# Side-chain swaps in a minibinder against a Mucilaginibacter DUF190 domain-containing protein

Target sequence: MSFTRTRLRLRKPINGGAISIRNLTNTGYHLKRKKMNDQPIIERSLGKIQIYVKPKEKIQATGLLHSLRSRQLYRELVKYAKDDRLMNASVYQTHHGYSMHGKIETSNVELGNQDLSLCVELIDEKEKLEAFCIKHAELLRGKMIVFKAVEFWEIK

Starting binder sequence: GDDALYRRAMDLLERFAAARDRGRAADLLLRLLDPAFRLARRFPPHDYRWFKDVFESIRDRVARGEALGPDRRRMLVRIFRWFLDAFRRSR

Predicted complex (target, then binder):
């Protein structure tokens, strides 16, 4: 969950956010309301980052002999995004390409390709994505990260 | 009160944004973190812990001597404005 104005107010009603609006509806009902107000597209300016990692990349475990399973970086990034309550996290496989001026790679039908990048895509407010990158800098150091400004649409 | 902390944080942020000297910018940033941490405690526990982790990461990098070039300063200004705007809206 992002830090939206609405959620913070719901969590911390300082001055009686329970003031009823019902009195307004009683007085205004006689006027014909414009029903077309029910269906506007609501736009929010958000950001998207695309983090390119290879399937083989793993988080280094420093605890010797701990029951650390393979910690694939792309899985951990999604987990951290979820724990940090980012709006959205997805992982996209690529089939053919190269990254950072590297060697062209193609997905192998039999075994895939551990050198062919995945794209981890995170969506939230730009500033929250920046803060996420600051918080998790050790995981993200040296990675190709692309930021894109986007509009989020909500249908009412 | 919270209003005094907010005004102090806003003042320090404005001075941080205007600083020309890297050493002064770093000092102002570290001073900004005190009211920022205290204001963060006004958020629900999960949000507080998140802001705390972010601010600690910023503090630790500056304390290690990481340079505050113009792009990094602009990014930090955006992050702190975003944080302080979120606090103001929660009042």
């Amino acid at each position: 969950m992002s830090f939206t104005r609405t959620r913070l107010r719901l969590r911390k009603p300082i001055n009686g956010g329970a003031i009823s609006i019902r009195n307004l509806t009683n007085t205004g009902y006689h006027l014909k309301r414009k029903k077309m107000n029910d269906q506007p597209i609501i736009e929010r300016s958000l950001g998207k980052i695309q983090i390119y990692v290879k399937p083989k990349e793993k988080i280094q475990a420093t605890g010797l002999l701990h029951s650390l399973r393979s910690r694939q970086l792309y899985r951990e990034l999604v987990k951290y995004a979820k724990d940090d309550r980012l709006m959205n996290a997805s992982v996209y496989q690529t089939h053919h390409g190269y990254s950072m001026h590297g060697k062209i790679e193609t997905s192998n039908v039999e075994l895939g390709n551990q050198d062919l990048s995945l794209c981890v895509e995170l969506i939230d407010e730009k500033e929250k994505l920046e803060a996420f990158c600051i918080k998790h800098a050790e995981l993200l150091r040296g990675k190709m990260i692309v930021f894109k400004a986007v509009e989020f649409w909500e249908i009412k | 009160g919270d209003d005094a902390l907010y005004r102090r944080a806003m003042d320090l942020l404005e001075r941080f944004a205007a600083a020309r000297d890297r050493g002064r910018a770093a000092d102002l940033l570290l001073r900004l973190l005190d009211p920022a941490f205290r204001l963060a405690r006004r958020f629900p526990p999960h949000d507080y812990r998140w802001f705390k982790d972010v601010f600690e990461s910023i503090r630790d990098r500056v304390a290690r001597g990481e340079a505050l070039g113009p792009d990094r300063r602009r990014m930090l200004v955006r992050i702190f404005r975003w944080f302080l705007d979120a606090f103001r809206r929660s009042r």

The site on the DUF190 protein comprises a helical stretch from K126 to K135, the adjoining E125, D83 to R85, and F3 near the N-terminus. The 91-residue binder meets it mainly through helices 3 and 4. All structures and binding effects described here are computed, and none is measured. Each variant is compared with the parent, the best design up to that point.

1. If R88E and R91Q were made, binding would probably be about the same. Binder positions 88, in helix 4, and 91, at the C-terminus, form no lasting contact with the target before or after. Binder S57 gains a hydrogen bond to the backbone of target I134, without evident benefit. The parent stays.

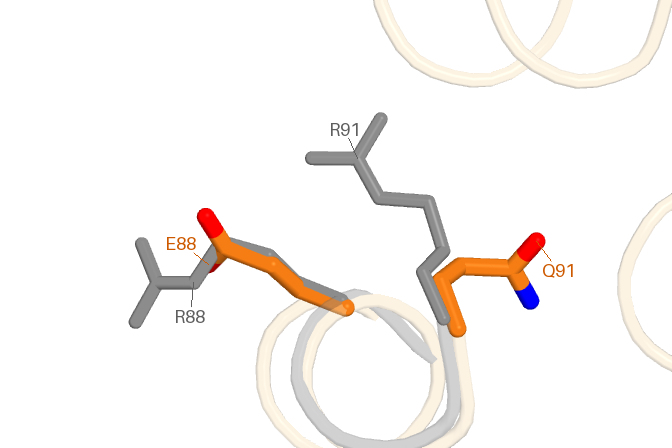
R88E and R91Q, with old side chains gray and new ones orange; target residues, blue in close-ups, are too distant to appear here. Throughout, dashed lines are the polar contacts of just the one model drawn; the text goes by what most predictions agree on, which may be fewer bonds.

2. Computationally, the binder carrying R72F and R91Q binds better than the parent. In helix 4, R72 has no stable target partner, whereas F72 grazes target I134, which binder M75 no longer contacts. Position 91 stays unengaged. A nonpolar ring may suit I134, but so light a contact hardly explains the gain, and neither swap is tested alone. Both are carried forward.

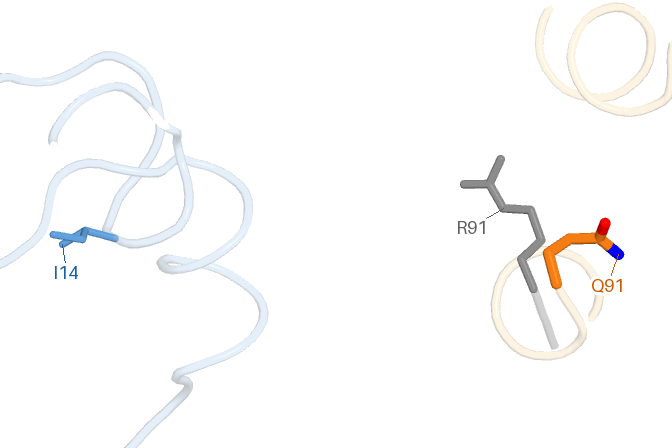
R91Q, shown with target I14.

3. The swaps V54A and W82I are made, and the predicted outcome is a large decline in binding. In the parent, V54 of helix 3 rests on target A131, while W82 of helix 4 lies against target E127 and K128 and hydrogen-bonds to E125. The variant cannot be placed reliably, perhaps because the smaller side chains leave these surfaces uncovered. It is discarded.

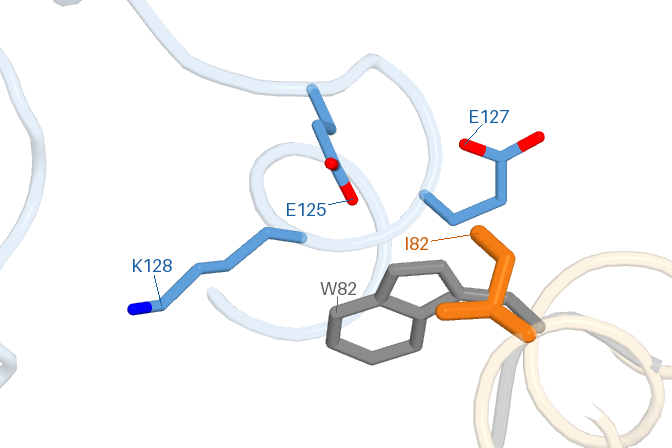
W82I, overlaid on the parent's pose, with target E125, E127 and K128.

4. The variant with H46D and W50M is predicted to bind far worse. In helix 3, H46 hydrogen-bonds to the backbone of target D83 and leans on R85, while W50 spans target D84, K128, A131, F132 and K135. D46 only brushes R85, and M50 only brushes D84 and K128. The binder shifts, and a new salt bridge from its D47 to R85 apparently cannot compensate. Neither swap is kept.

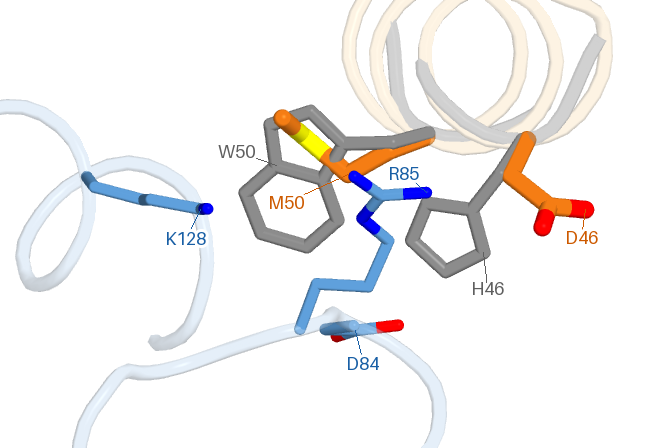
H46D and W50M beside target D84, R85 and K128.

5. If V54F and I58V were made, binding would probably be severely compromised. These helix 3 residues sit against target A131 and I134, respectively, and no dependable arrangement emerges after the swaps. Phenylalanine may crowd A131 while the shorter valine withdraws from I134. The parent stands.

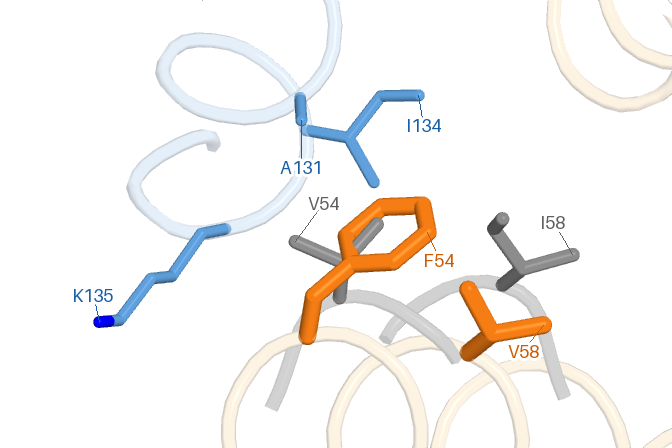
V54F and I58V with target A131, I134 and K135.

6. In the computation, the binder carrying S57A and I79E binds far less favorably than the parent. Binder S57 originally meets target I134, and I79, in helix 4, meets target E130. The variant's placement is uncertain, but a carboxylate beside E130 would plausibly be repelled. Both swaps are dropped.

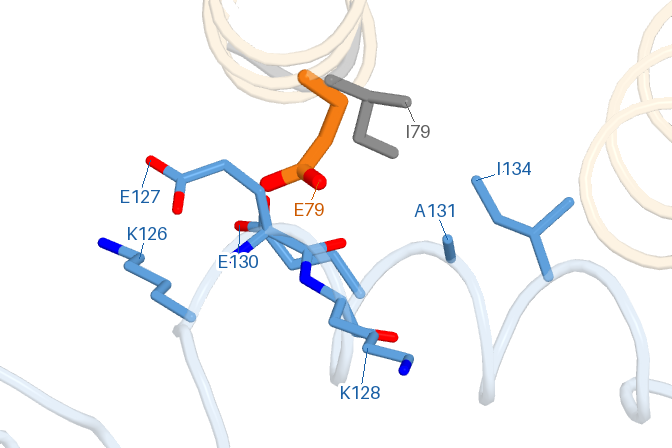
I79E, overlaid on the parent's pose, with target residues including E127, E130, A131 and I134.

7. The binder receives M75A and I79Q, and modelled binding falls sharply. Both original helix 4 residues lie against target E130, which A75 scarcely reaches. Q79 hydrogen-bonds to E130 and the E127 backbone and contacts A131 and I134, while binder R64 and E66 gain salt bridges to target E138 and R141. However, binder S57 leaves I134 and W82 loses its bond to E125. The new polar contacts may not repay the lost packing and the cost of shedding water. The parent is retained.

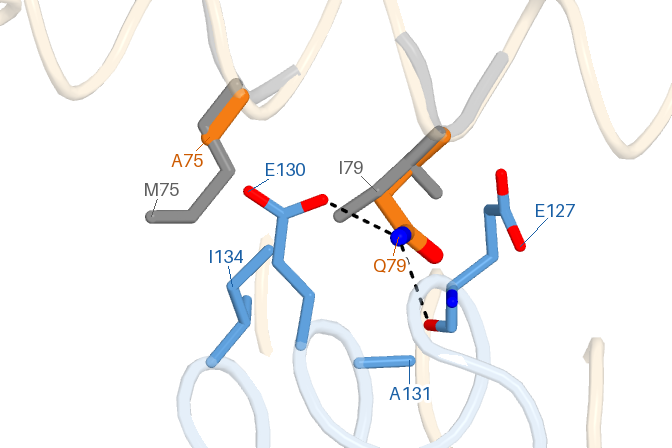
M75A and I79Q with target E127, E130, A131 and I134.

8. For the variant with W50L and R78F, the prediction is much weaker binding. Leucine replaces the broad ring covering the patch around target K128 and A131. Phenylalanine removes the helix 4 salt bridge to target E130, along with a like-charge approach to K126. Either swap could explain why no reliable complex is found, and neither is kept.

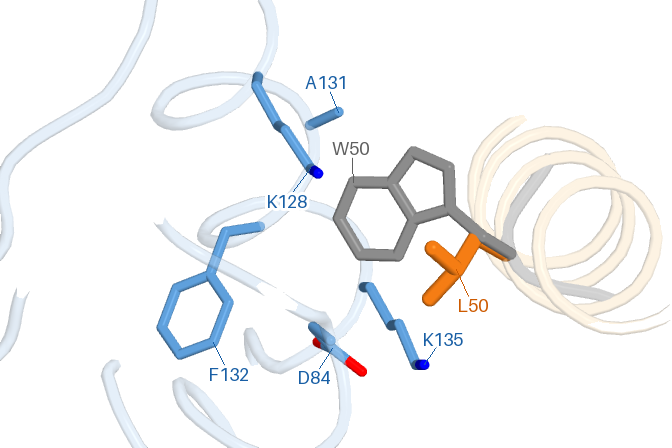
W50L, overlaid on the parent's pose, with target D84, K128, A131, F132 and K135.

9. If R61Q and F72Y were made, binding would probably be largely unaffected. Q61, in helix 3, removes a positive charge near target R141 and finds no lasting partner. Y72 settles against target I134 more fully than F72 does, and the binder shifts. These seemingly helpful changes bring no net gain, so the parent stays.

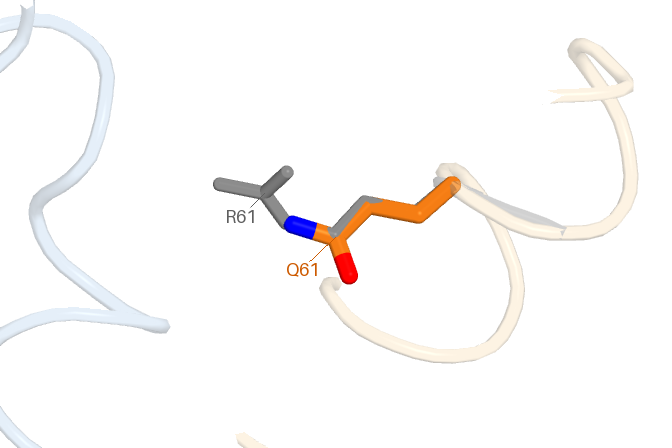
R61Q, with no target residue near enough to draw.

10. Computationally, the binder carrying E14R and W50F binds more favorably than the parent. Binder position 14, in helix 1, has no steady partner on the target in either form. F50 keeps tryptophan's contacts with target D84, K128, A131 and K135 and exchanges F132 for F3, which binder D47 now also meets. The smaller aromatic ring may accommodate F3 better, although a contribution from E14R cannot be excluded. This variant becomes the parent.

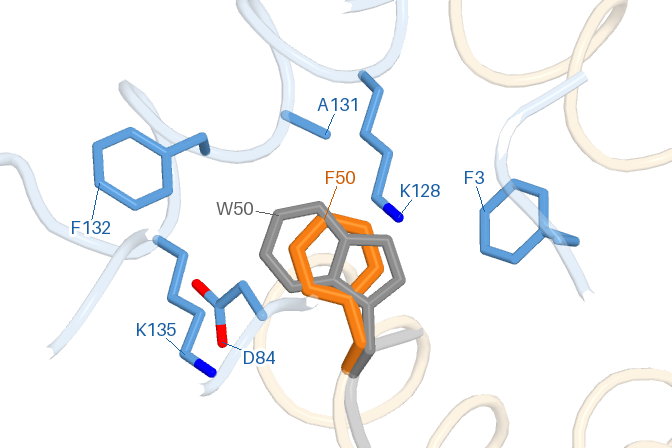
W50F among target F3, D84, K128, A131, F132 and K135.

11. The swaps M10R and R42A are made, with no appreciable change in predicted binding. These positions, in binder helices 1 and 2, do not engage the target consistently before or after. Binder F50 loses its contact with target F3, suggesting that this contact alone is not decisive. The parent is unchanged.

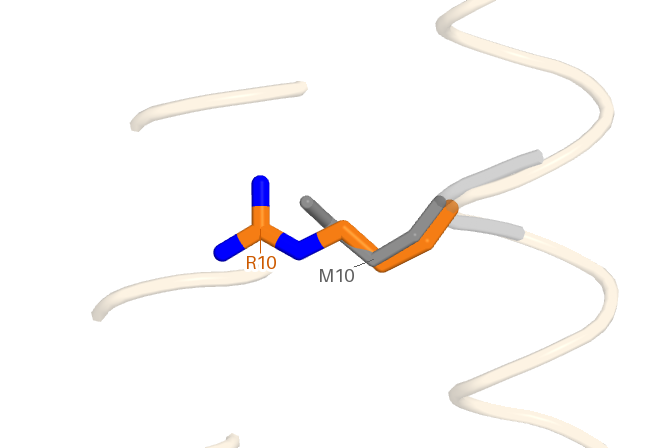
M10R, with no target residue within drawing range.

12. The variant with D47Q and F51W is expected to bind worse. Both original helix 3 residues touch target F3, whereas Q47 has no stable partner and W51 merely skims A131. Binder F50 and W82 also lose F3, and H46 loses its bond to target D83. The larger ring may disrupt the cluster around F3, outweighing new contacts with target E125, A131 and I134. The swaps are dropped.

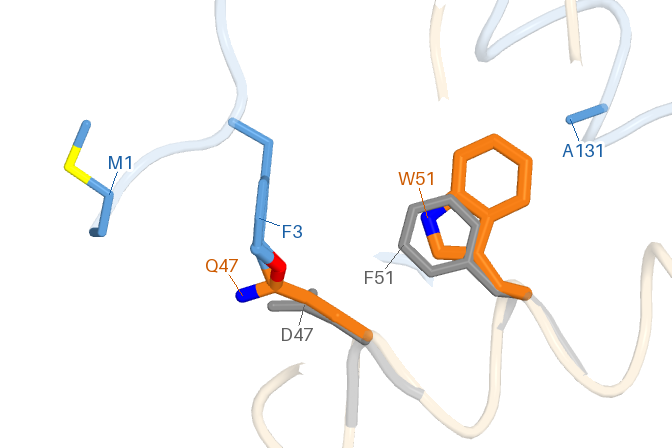
D47Q and F51W with target M1, F3 and A131.

13. If V54Y and S57T were made, binding would probably be compromised. Y54 keeps target A131 and adds I134, while T57 keeps I134 and adds K135. The hydrogen bond to the target D83 backbone passes from binder H46 to R49. The contacts do not clearly explain the decline, though extra bulk may seat helix 3 less well. The parent stands.

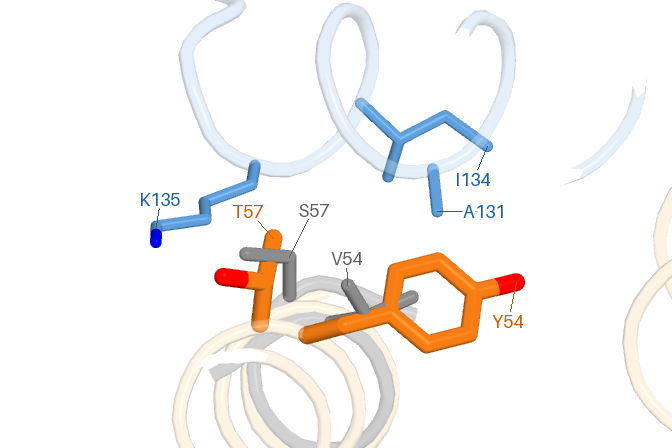
V54Y and S57T against target A131, I134 and K135.

14. As modelled, the binder carrying I79L and W82K binds far worse than the parent. L79 contacts target A131 instead of E130. K82 forms a salt bridge with target E125 and still meets E127, but lacks tryptophan's contacts with F3 and K128. Binder F50 also loses F3. A charge pair seems a poor substitute for the ring, though I79L may share the cost. Neither is kept.

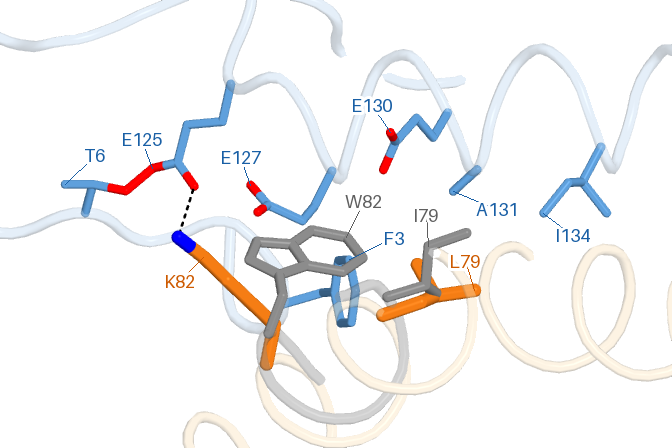
I79L and W82K with target residues including F3, E125, E127, E130 and A131.

15. The binder receives F50N and R89V, and the computed outcome is a steep loss of binding. N50 offers a hydrogen bond to target K135 in place of the ring's broad packing. In helix 4, V89 gives up arginine's contact with target M1 and the backbone hydrogen bond with R5. The binder shifts, its D47 pairs with target R85, and its F51 and W82 leave F3. Lost nonpolar burial is a likely cause. The parent stays.

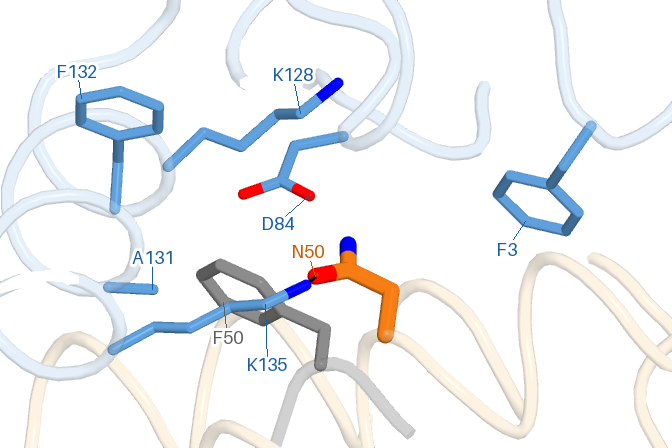
F50N with target F3, D84, K128, A131, F132 and K135.

16. The variant with F51E and I58E is predicted to bind far worse. Binder F51 and I58 normally cover target F3 and I134, and the variant has no trustworthy docked position. Charged side chains probably suit these nonpolar partners poorly. It is discarded.

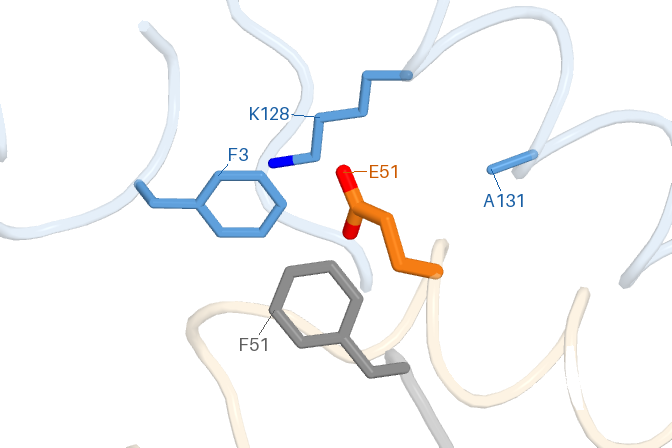
F51E, overlaid on the parent's pose, with target F3, K128 and A131.

17. If W82L and R89E were made, binding would probably weaken. L82 retains target E127 and K128 but loses F3 and the hydrogen bond to E125. E89 meets target T6 instead of M1 and R5. Binder I79 and A86 gain contacts with target A131 and F3, respectively, which may only partly offset these losses. The parent is retained.

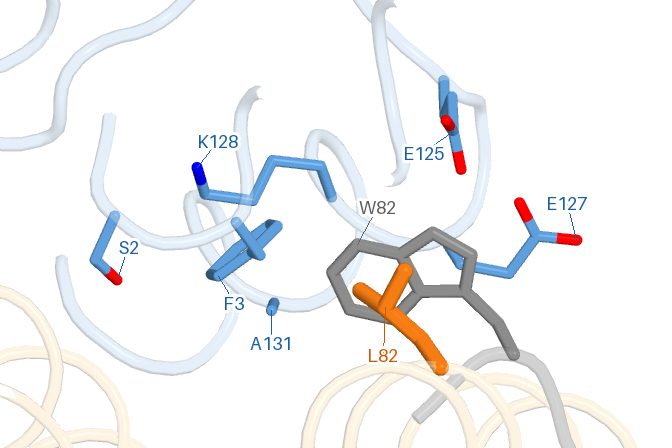
W82L with target S2, F3, E125, E127, K128 and A131.

The best design overall is variant 10, which carries E14R, W50F, R72F and R91Q. It is predicted to bind far better than the starting binder, and its interface is modelled with confidence.

Final binder sequence: GDDALYRRAMDLLRRFAAARDRGRAADLLLRLLDPAFRLARRFPPHDYRFFKDVFESIRDRVARGEALGPDFRRMLVRIFRWFLDAFRRSQ

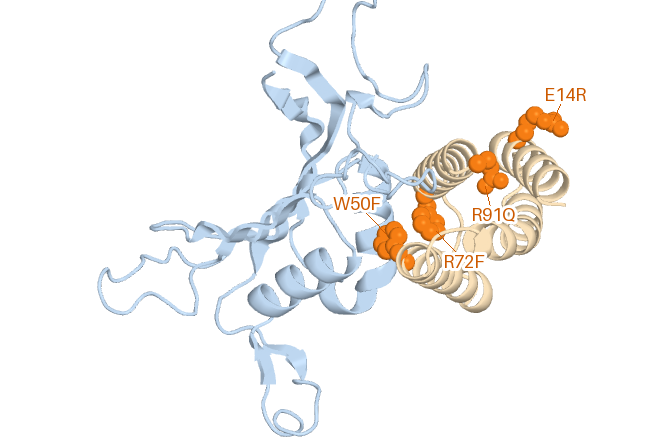
The final complex, with the target pale blue, the binder pale orange and side chains that differ from the start as orange spheres.

The predictions favor an aromatic core of binder F50, F51 and W82 around target F3 and K128, with W82 also hydrogen-bonding to E125. Along the target helix, they favor compact V54 at A131, S57 and nonpolar I58 at I134, and nonpolar M75 and I79 at E130. At the rim, the best design pairs binder H46 with the target D83 backbone, D53 with K135, R78 with E130, and R89 with the N-terminal segment. Binder position 72 accepts phenylalanine or tyrosine.

Because the swaps come in pairs, these individual preferences remain inferences. The predictions disfavor variants that remove the ring at binder position 50 or 82, enlarge it at 51, add one at 54, or put charged or polar groups at 51, 58 or 79, even where new hydrogen bonds or salt bridges form.